# Fitting a minibinder to the copper chaperone PCu(A)C

A surface that mixes hydrophobic side chains, arginines and exposed backbone poses a chemical problem: a binder must cover the greasy patches without stranding polar groups away from water. Here that surface belongs to the copper chaperone PCu(A)C from Rhodoblastus, and the binder is a three-helix protein of 64 residues.

Target sequence: MSARLFTAACLALLLAPGAAQGEILLDHPWAQATPPKAVVGRAYVVITNKSNAVDHLVGVKTDAALSTEIAGIRILQDVPNLRRLYNIDIPAGRSFTFSPGGYHILLRNLKKPLVAGDRISGELEFENAGAVPVVFTVEDGPAR

Starting binder: DDMSAAELLAEARGQFRREFEARFGKDLAANRERFERLYRQMLRLHKEHPGMSVRELARRVVAQ

All structures and outcomes are computed, and none comes from an experiment. Each variant is made from, and compared with, the template, meaning the best design so far. Mutations are always in the binder, and target residues are labelled as such.

## 1. Pro50Phe

Loop residue Pro50 rests against target Phe96 and shares a backbone hydrogen bond with target Thr97. Pro50Phe is predicted to reduce affinity. No reliable bound arrangement emerges; the loop may need proline's compact, rigid ring.

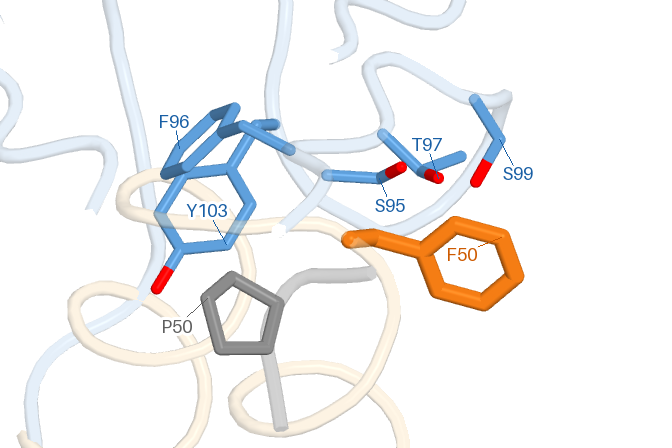
Pro50Phe overlaid on the template's pose near target Phe96 and Thr97, with the old side chain gray, the new one orange and target residues blue. Throughout, dashed lines are the polar contacts of just the one model drawn; only those that persist from model to model count as bonds in the text.

## 2. Lys47Gln

Lys47, on helix 2, lies against target Arg74, bringing like charges together. With Lys47Gln, the binder is expected to bind far better, and this becomes the template. Glutamine keeps the contact and hydrogen-bonds to the backbone of target Ile75. Relief of repulsion probably contributes.

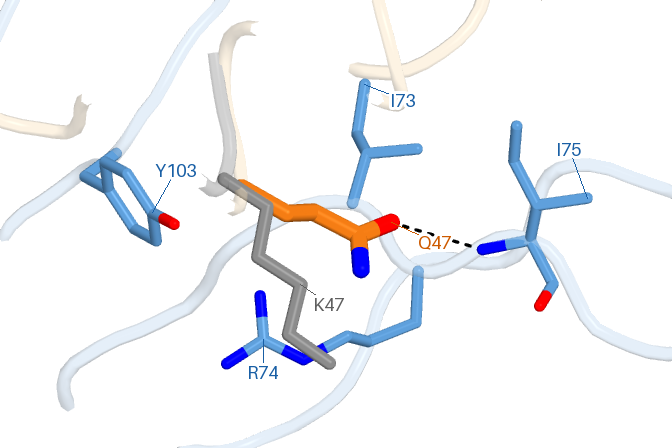
Lys47Gln beside target Arg74 and Ile75.

## 3. Glu11Gln and Leu43Met

Glu11, on helix 1, forms a salt bridge with target Arg42 and contacts target Pro100 and Gly101. Leu43, on helix 2, meets target Ile73, Ile75 and Pro80. The prediction for this pair is that binding is sharply down. The binder cannot be placed reliably; losing the charge pair is a plausible cause, though neither mutation is isolated.

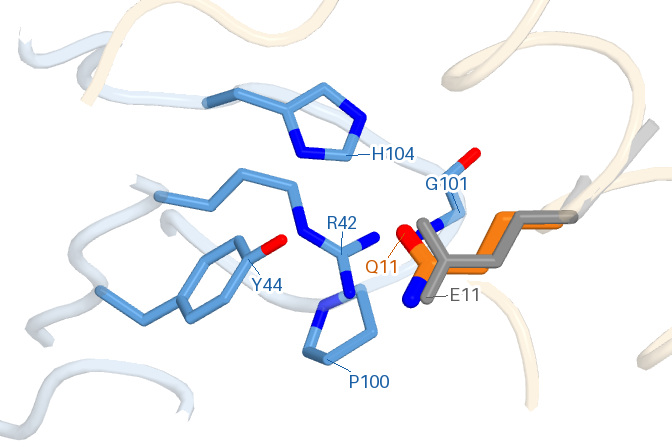
Glu11Gln overlaid on the template's pose near target Arg42 and Gly101.

## 4. Gln47Asp

Gln47 touches target Arg74 and bonds to the backbone of target Ile75. Against the template, Gln47Asp ranks lower for predicted binding. Aspartate gains a salt bridge with target Arg74, but binder Glu11 and Gln15 lose hydrogen bonds to the target backbone, which may outweigh it.

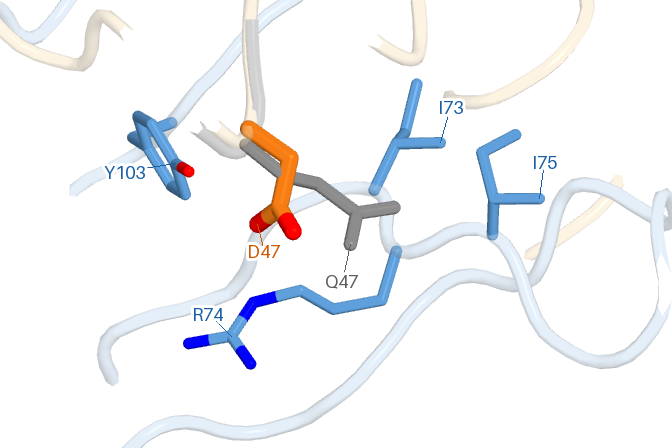
Gln47Asp beside target Arg74 and Ile75.

## 5. Leu43Asp

Leu43 covers target Ile73, Ile75 and Pro80. The Leu43Asp variant shows greatly reduced computed binding. No dependable complex results, probably because a carboxylate gives up water without finding a partner on this hydrophobic patch.

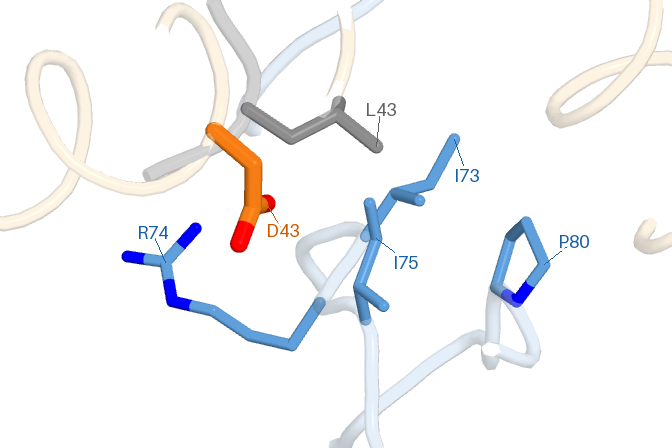
Leu43Asp with target Ile73, Ile75 and Pro80.

## 6. His46Leu

His46, on helix 2, sits against target Gly102 and Tyr103. His46Leu is modelled as roughly affinity-neutral and is not retained. Leucine only grazes target Gly101 and Gly102, and the binder shifts, moving its Leu8 from target Leu82 and Leu106 to target Gly72 and Ile73. Gains and losses may cancel.

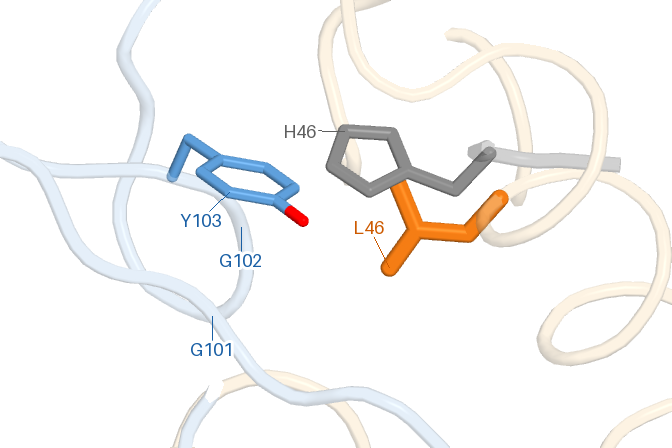
His46Leu near target Gly101, Gly102 and Tyr103.

## 7. Gln15Ile

Gln15, on helix 1, hydrogen-bonds to the backbone of target Pro100. With Gln15Ile, the binder is predicted to bind better, and the mutation joins the template. Isoleucine merely brushes target Pro100 and Gly101, while binder Gly51 gains a backbone hydrogen bond with target Ser95. The local contacts do not explain the improvement.

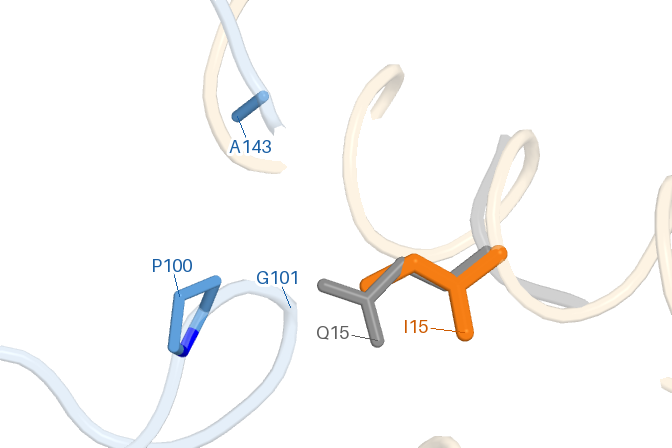
Gln15Ile near target Pro100 and Gly101.

## 8. Leu43Tyr and Gln47Met

Leu43 occupies the hydrophobic patch, and Gln47 touches target Arg74. The computed call for this pair is that binding is down. Met47 keeps its predecessor's contact, while Tyr43 leaves target Pro80 and bonds to the backbone of target Gly101. Binder Glu11 loses its hold on that glycine, possibly a poor exchange.

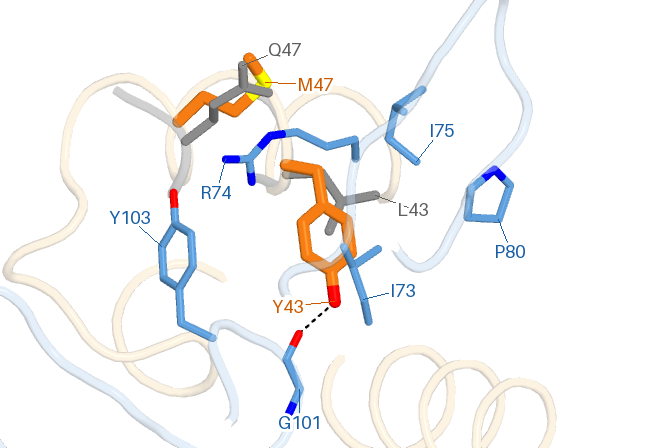
Leu43Tyr and Gln47Met among target Ile73, Arg74, Ile75 and Gly101.

## 9. Gln47Leu and Gly51His

Gln47 lies against target Arg74, and the backbone of loop residue Gly51 bonds to target Ser95 and Thr97. This variant ranks above the template for predicted binding and replaces it. Leu47 takes over target Ile75 from binder Leu43, and His51 leans on target Ser95 while keeping the bond to target Thr97. Either new packing contact could be responsible.

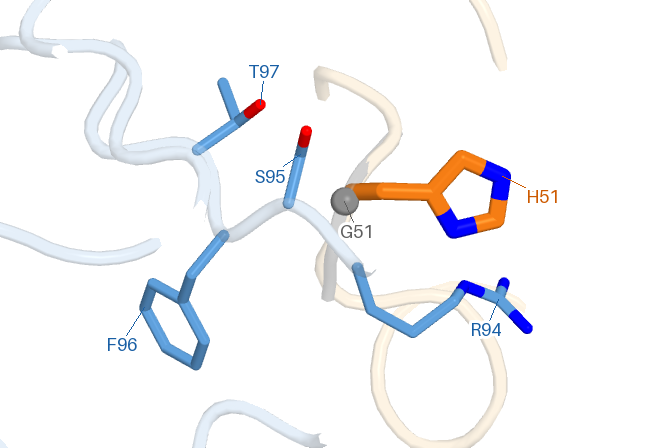
Gly51His beside target Ser95 and Thr97.

## 10. Asp2Ile and Pro50Tyr

Asp2, near the amino terminus, bonds to the backbone of target Val39; Pro50 contacts target Phe96 and Tyr103. The variant shows reduced modelled binding. Ile2 finds no lasting partner, and Tyr50 trades target Tyr103 for target Ser95. Either loss could matter.

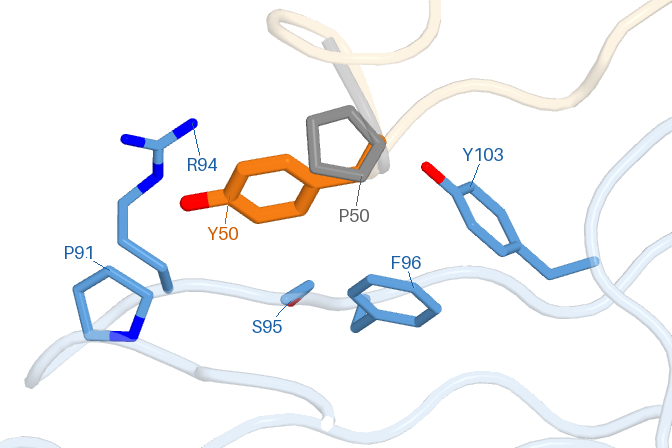
Pro50Tyr with target Ser95, Phe96 and Tyr103.

## 11. Asp2Val and Leu43Tyr

Asp2 bonds to target Val39, and Leu43 now touches only target Pro80. Together, these mutations are predicted to reduce affinity greatly. Val2 moves to target Leu82, while Tyr43 covers the hydrophobic patch and bonds to target Gly101. The added contacts apparently cannot offset the lost aspartate bond or tyrosine's bulk.

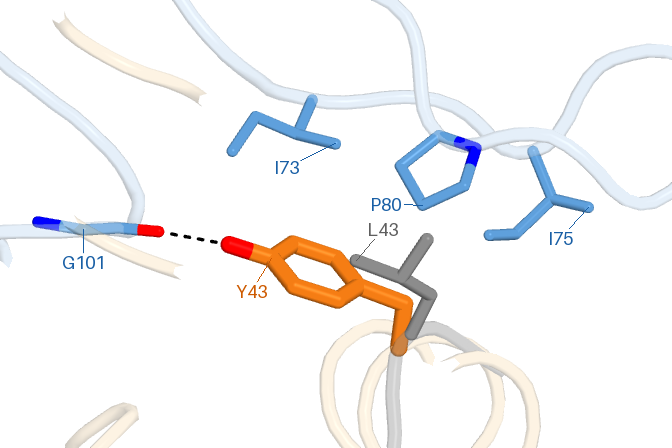
Leu43Tyr with target Ile73, Ile75, Pro80 and Gly101.

## 12. Ser53His

Loop residue Ser53 only skims target Thr97 and Ser99. With Ser53His, the binder is expected to bind far worse. No convincing complex emerges. Such light contacts explain little, but serine just before a helix often caps it, and may do so for helix 3.

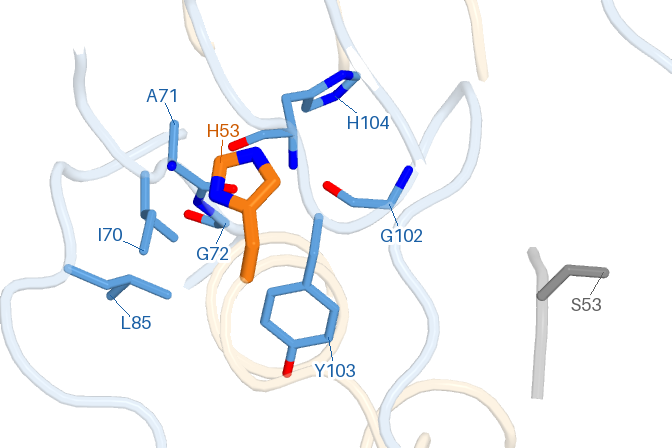
Ser53His overlaid on the template's pose, with target Gly102, Tyr103 and His104.

## 13. Asp2Phe and Ser53Ala

Asp2 holds the backbone of target Val39, and Ser53 lies near target Thr97 and Ser99. Here the prediction is that binding is steeply down. The binder's placement becomes uncertain. Both mutations remove hydrogen-bonding side chains, and either could account for the decline.

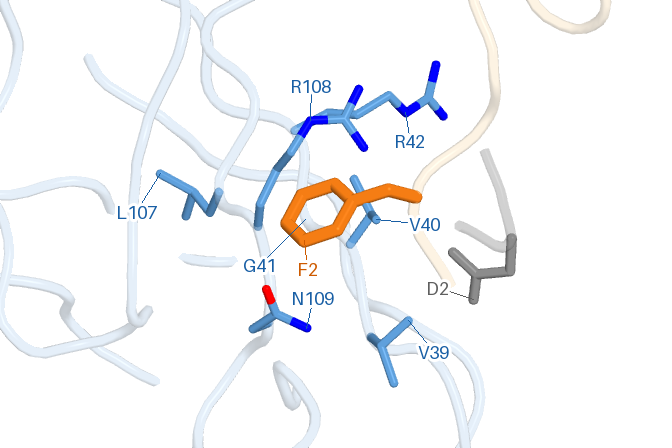
Asp2Phe overlaid on the template's pose near target Val39 and Arg108.

## 14. Ala12Leu

Ala12, on helix 1, rests on target Gly101. Ala12Leu ranks about level with the template for computed binding and is not kept. Leucine also reaches target Ile73, but binder Leu9 loses that contact, suggesting that packing is merely redistributed.

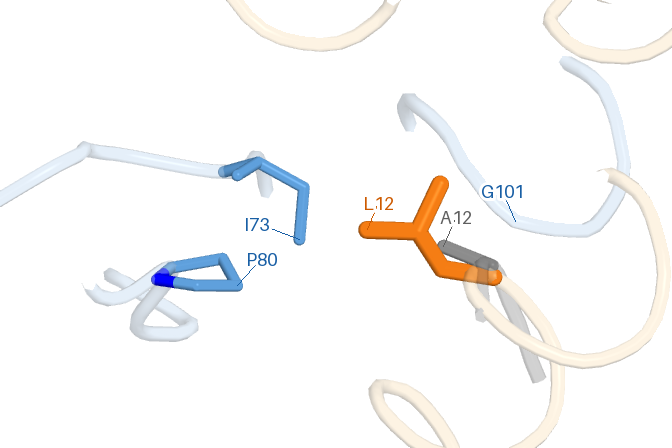
Ala12Leu with target Ile73, Pro80 and Gly101.

## 15. Leu43Tyr and Arg55Lys

Leu43 touches target Pro80; Arg55, on helix 3, lies along target Arg144 and bonds to its backbone. The variant shows much weaker predicted binding. Lys55 makes no persistent contact, and Tyr43 bonds to target Gly101 as binder Glu11 loses that bond. Both mutations may contribute.

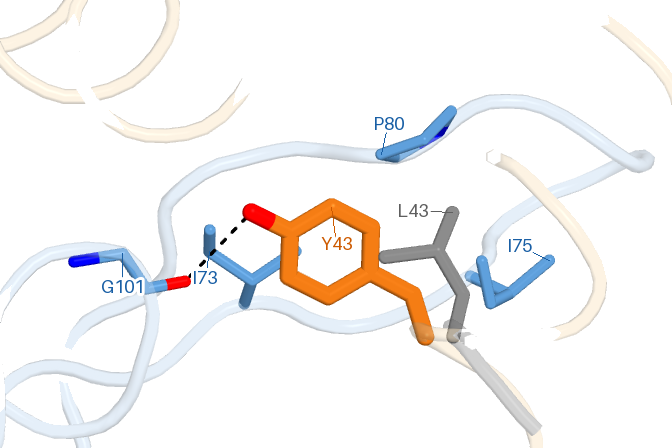
Leu43Tyr near target Ile73, Ile75, Pro80 and Gly101.

## 16. Ala5Val and Ala12Gln

On helix 1, Ala5 meets target Leu82 and Ala12 meets target Gly101. The pair is modelled as strongly affinity-reducing. Both contacts persist, and Gln12 adds a hydrogen bond to the glycine's backbone, but binder Leu8, Glu11 and Leu43 lose packing contacts. Since position 12 tolerates leucine, glutamine's polarity or valine's branching is a likelier cause than size at that position.

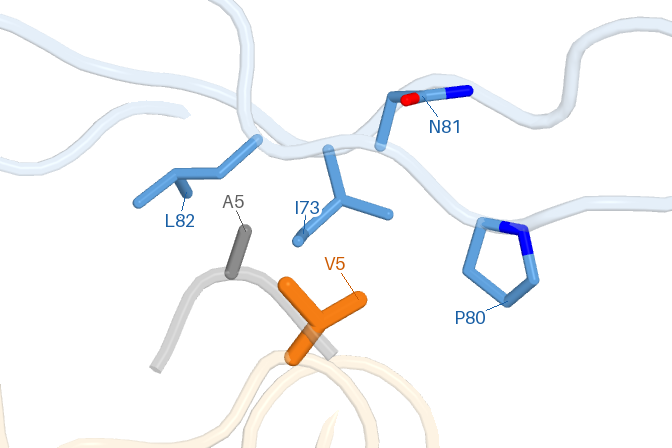
Ala5Val beside target Asn81 and Leu82.

## 17. His51Asn

His51 contacts target Ser95, and its backbone bonds to target Thr97. With His51Asn, the binder is expected to bind about equally well, so histidine stays. Asparagine preserves both interactions, suggesting that the ring is dispensable.

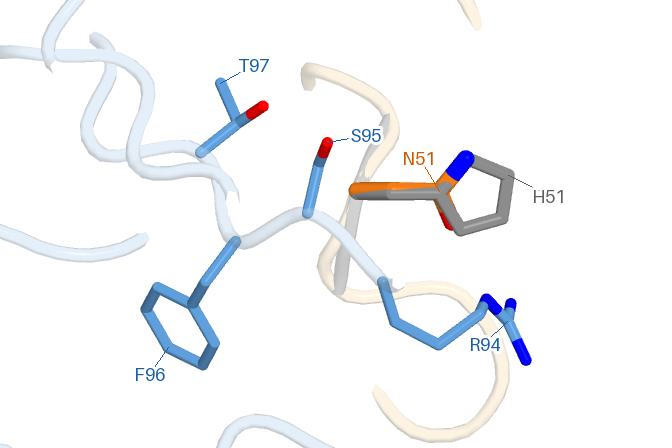
His51Asn beside target Ser95 and Thr97.

## 18. Glu11His

Glu11 pairs with target Arg42, lies against target Pro100 and Gly101, and bonds to the glycine's backbone. The computed call for Glu11His is that binding is far down. Histidine offers only a hydrogen bond to target Arg42, probably a poor substitute for the salt bridge and loop contacts.

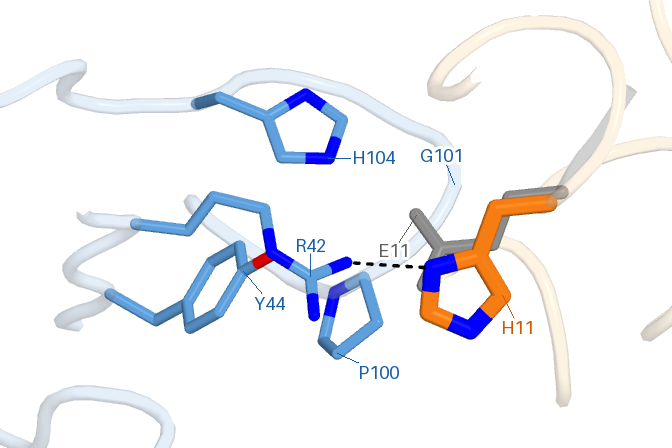
Glu11His with target Arg42, Pro100 and Gly101.

## 19. Ile15Tyr

Ile15 now rests against target Pro100. Ile15Tyr ranks about equal to the template for predicted binding and is not adopted. Tyrosine also covers target Gly101, while binder Arg55 loses its packing against target Arg144, perhaps an even trade.

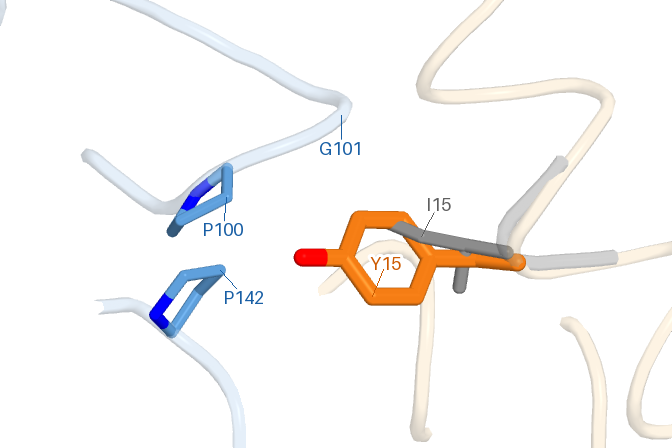
Ile15Tyr near target Pro100 and Gly101.

## What this target wants from a binder

The best design overall is variant 9: DDMSAAELLAEARGIFRREFEARFGKDLAANRERFERLYRQMLRLHLEHPHMSVRELARRVVAQ

It differs from the start by Gln15Ile, Lys47Leu and Gly51His. Its predicted binding is far better, and its interface is modelled with confidence.

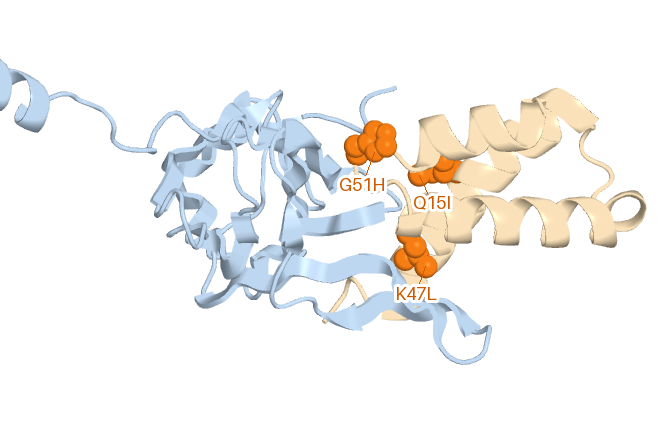
The final complex, with the target pale blue, the binder pale orange and side chains that differ from the start as orange spheres.

On helix 1, the predictions favor glutamate at position 11, pairing with target Arg42 and holding the target loop at Gly101. Around it, nonpolar Met3, Ala5, Leu8 and Leu9 cover target Val40, Leu82, Leu106 and Ile73. Position 12 accepts alanine or leucine, and position 15 isoleucine or tyrosine.

On helix 2, they favor leucine at 43 and an uncharged residue at 47, beside target Arg74 and Ile75. In the following loop, they favor Pro50 against the target strand, histidine or asparagine at 51, and serine at 53. Binder Asp2 and Arg55 seem worth keeping, although they are mutated only in combination.

The predictions disfavor lysine or aspartate at 47, aspartate at 43, histidine at 11 or 53, and aromatic rings at 50. Every variant containing Tyr43 also ranks lower, though always with a second mutation. A new contact is therefore best judged by what it costs across the rest of the interface.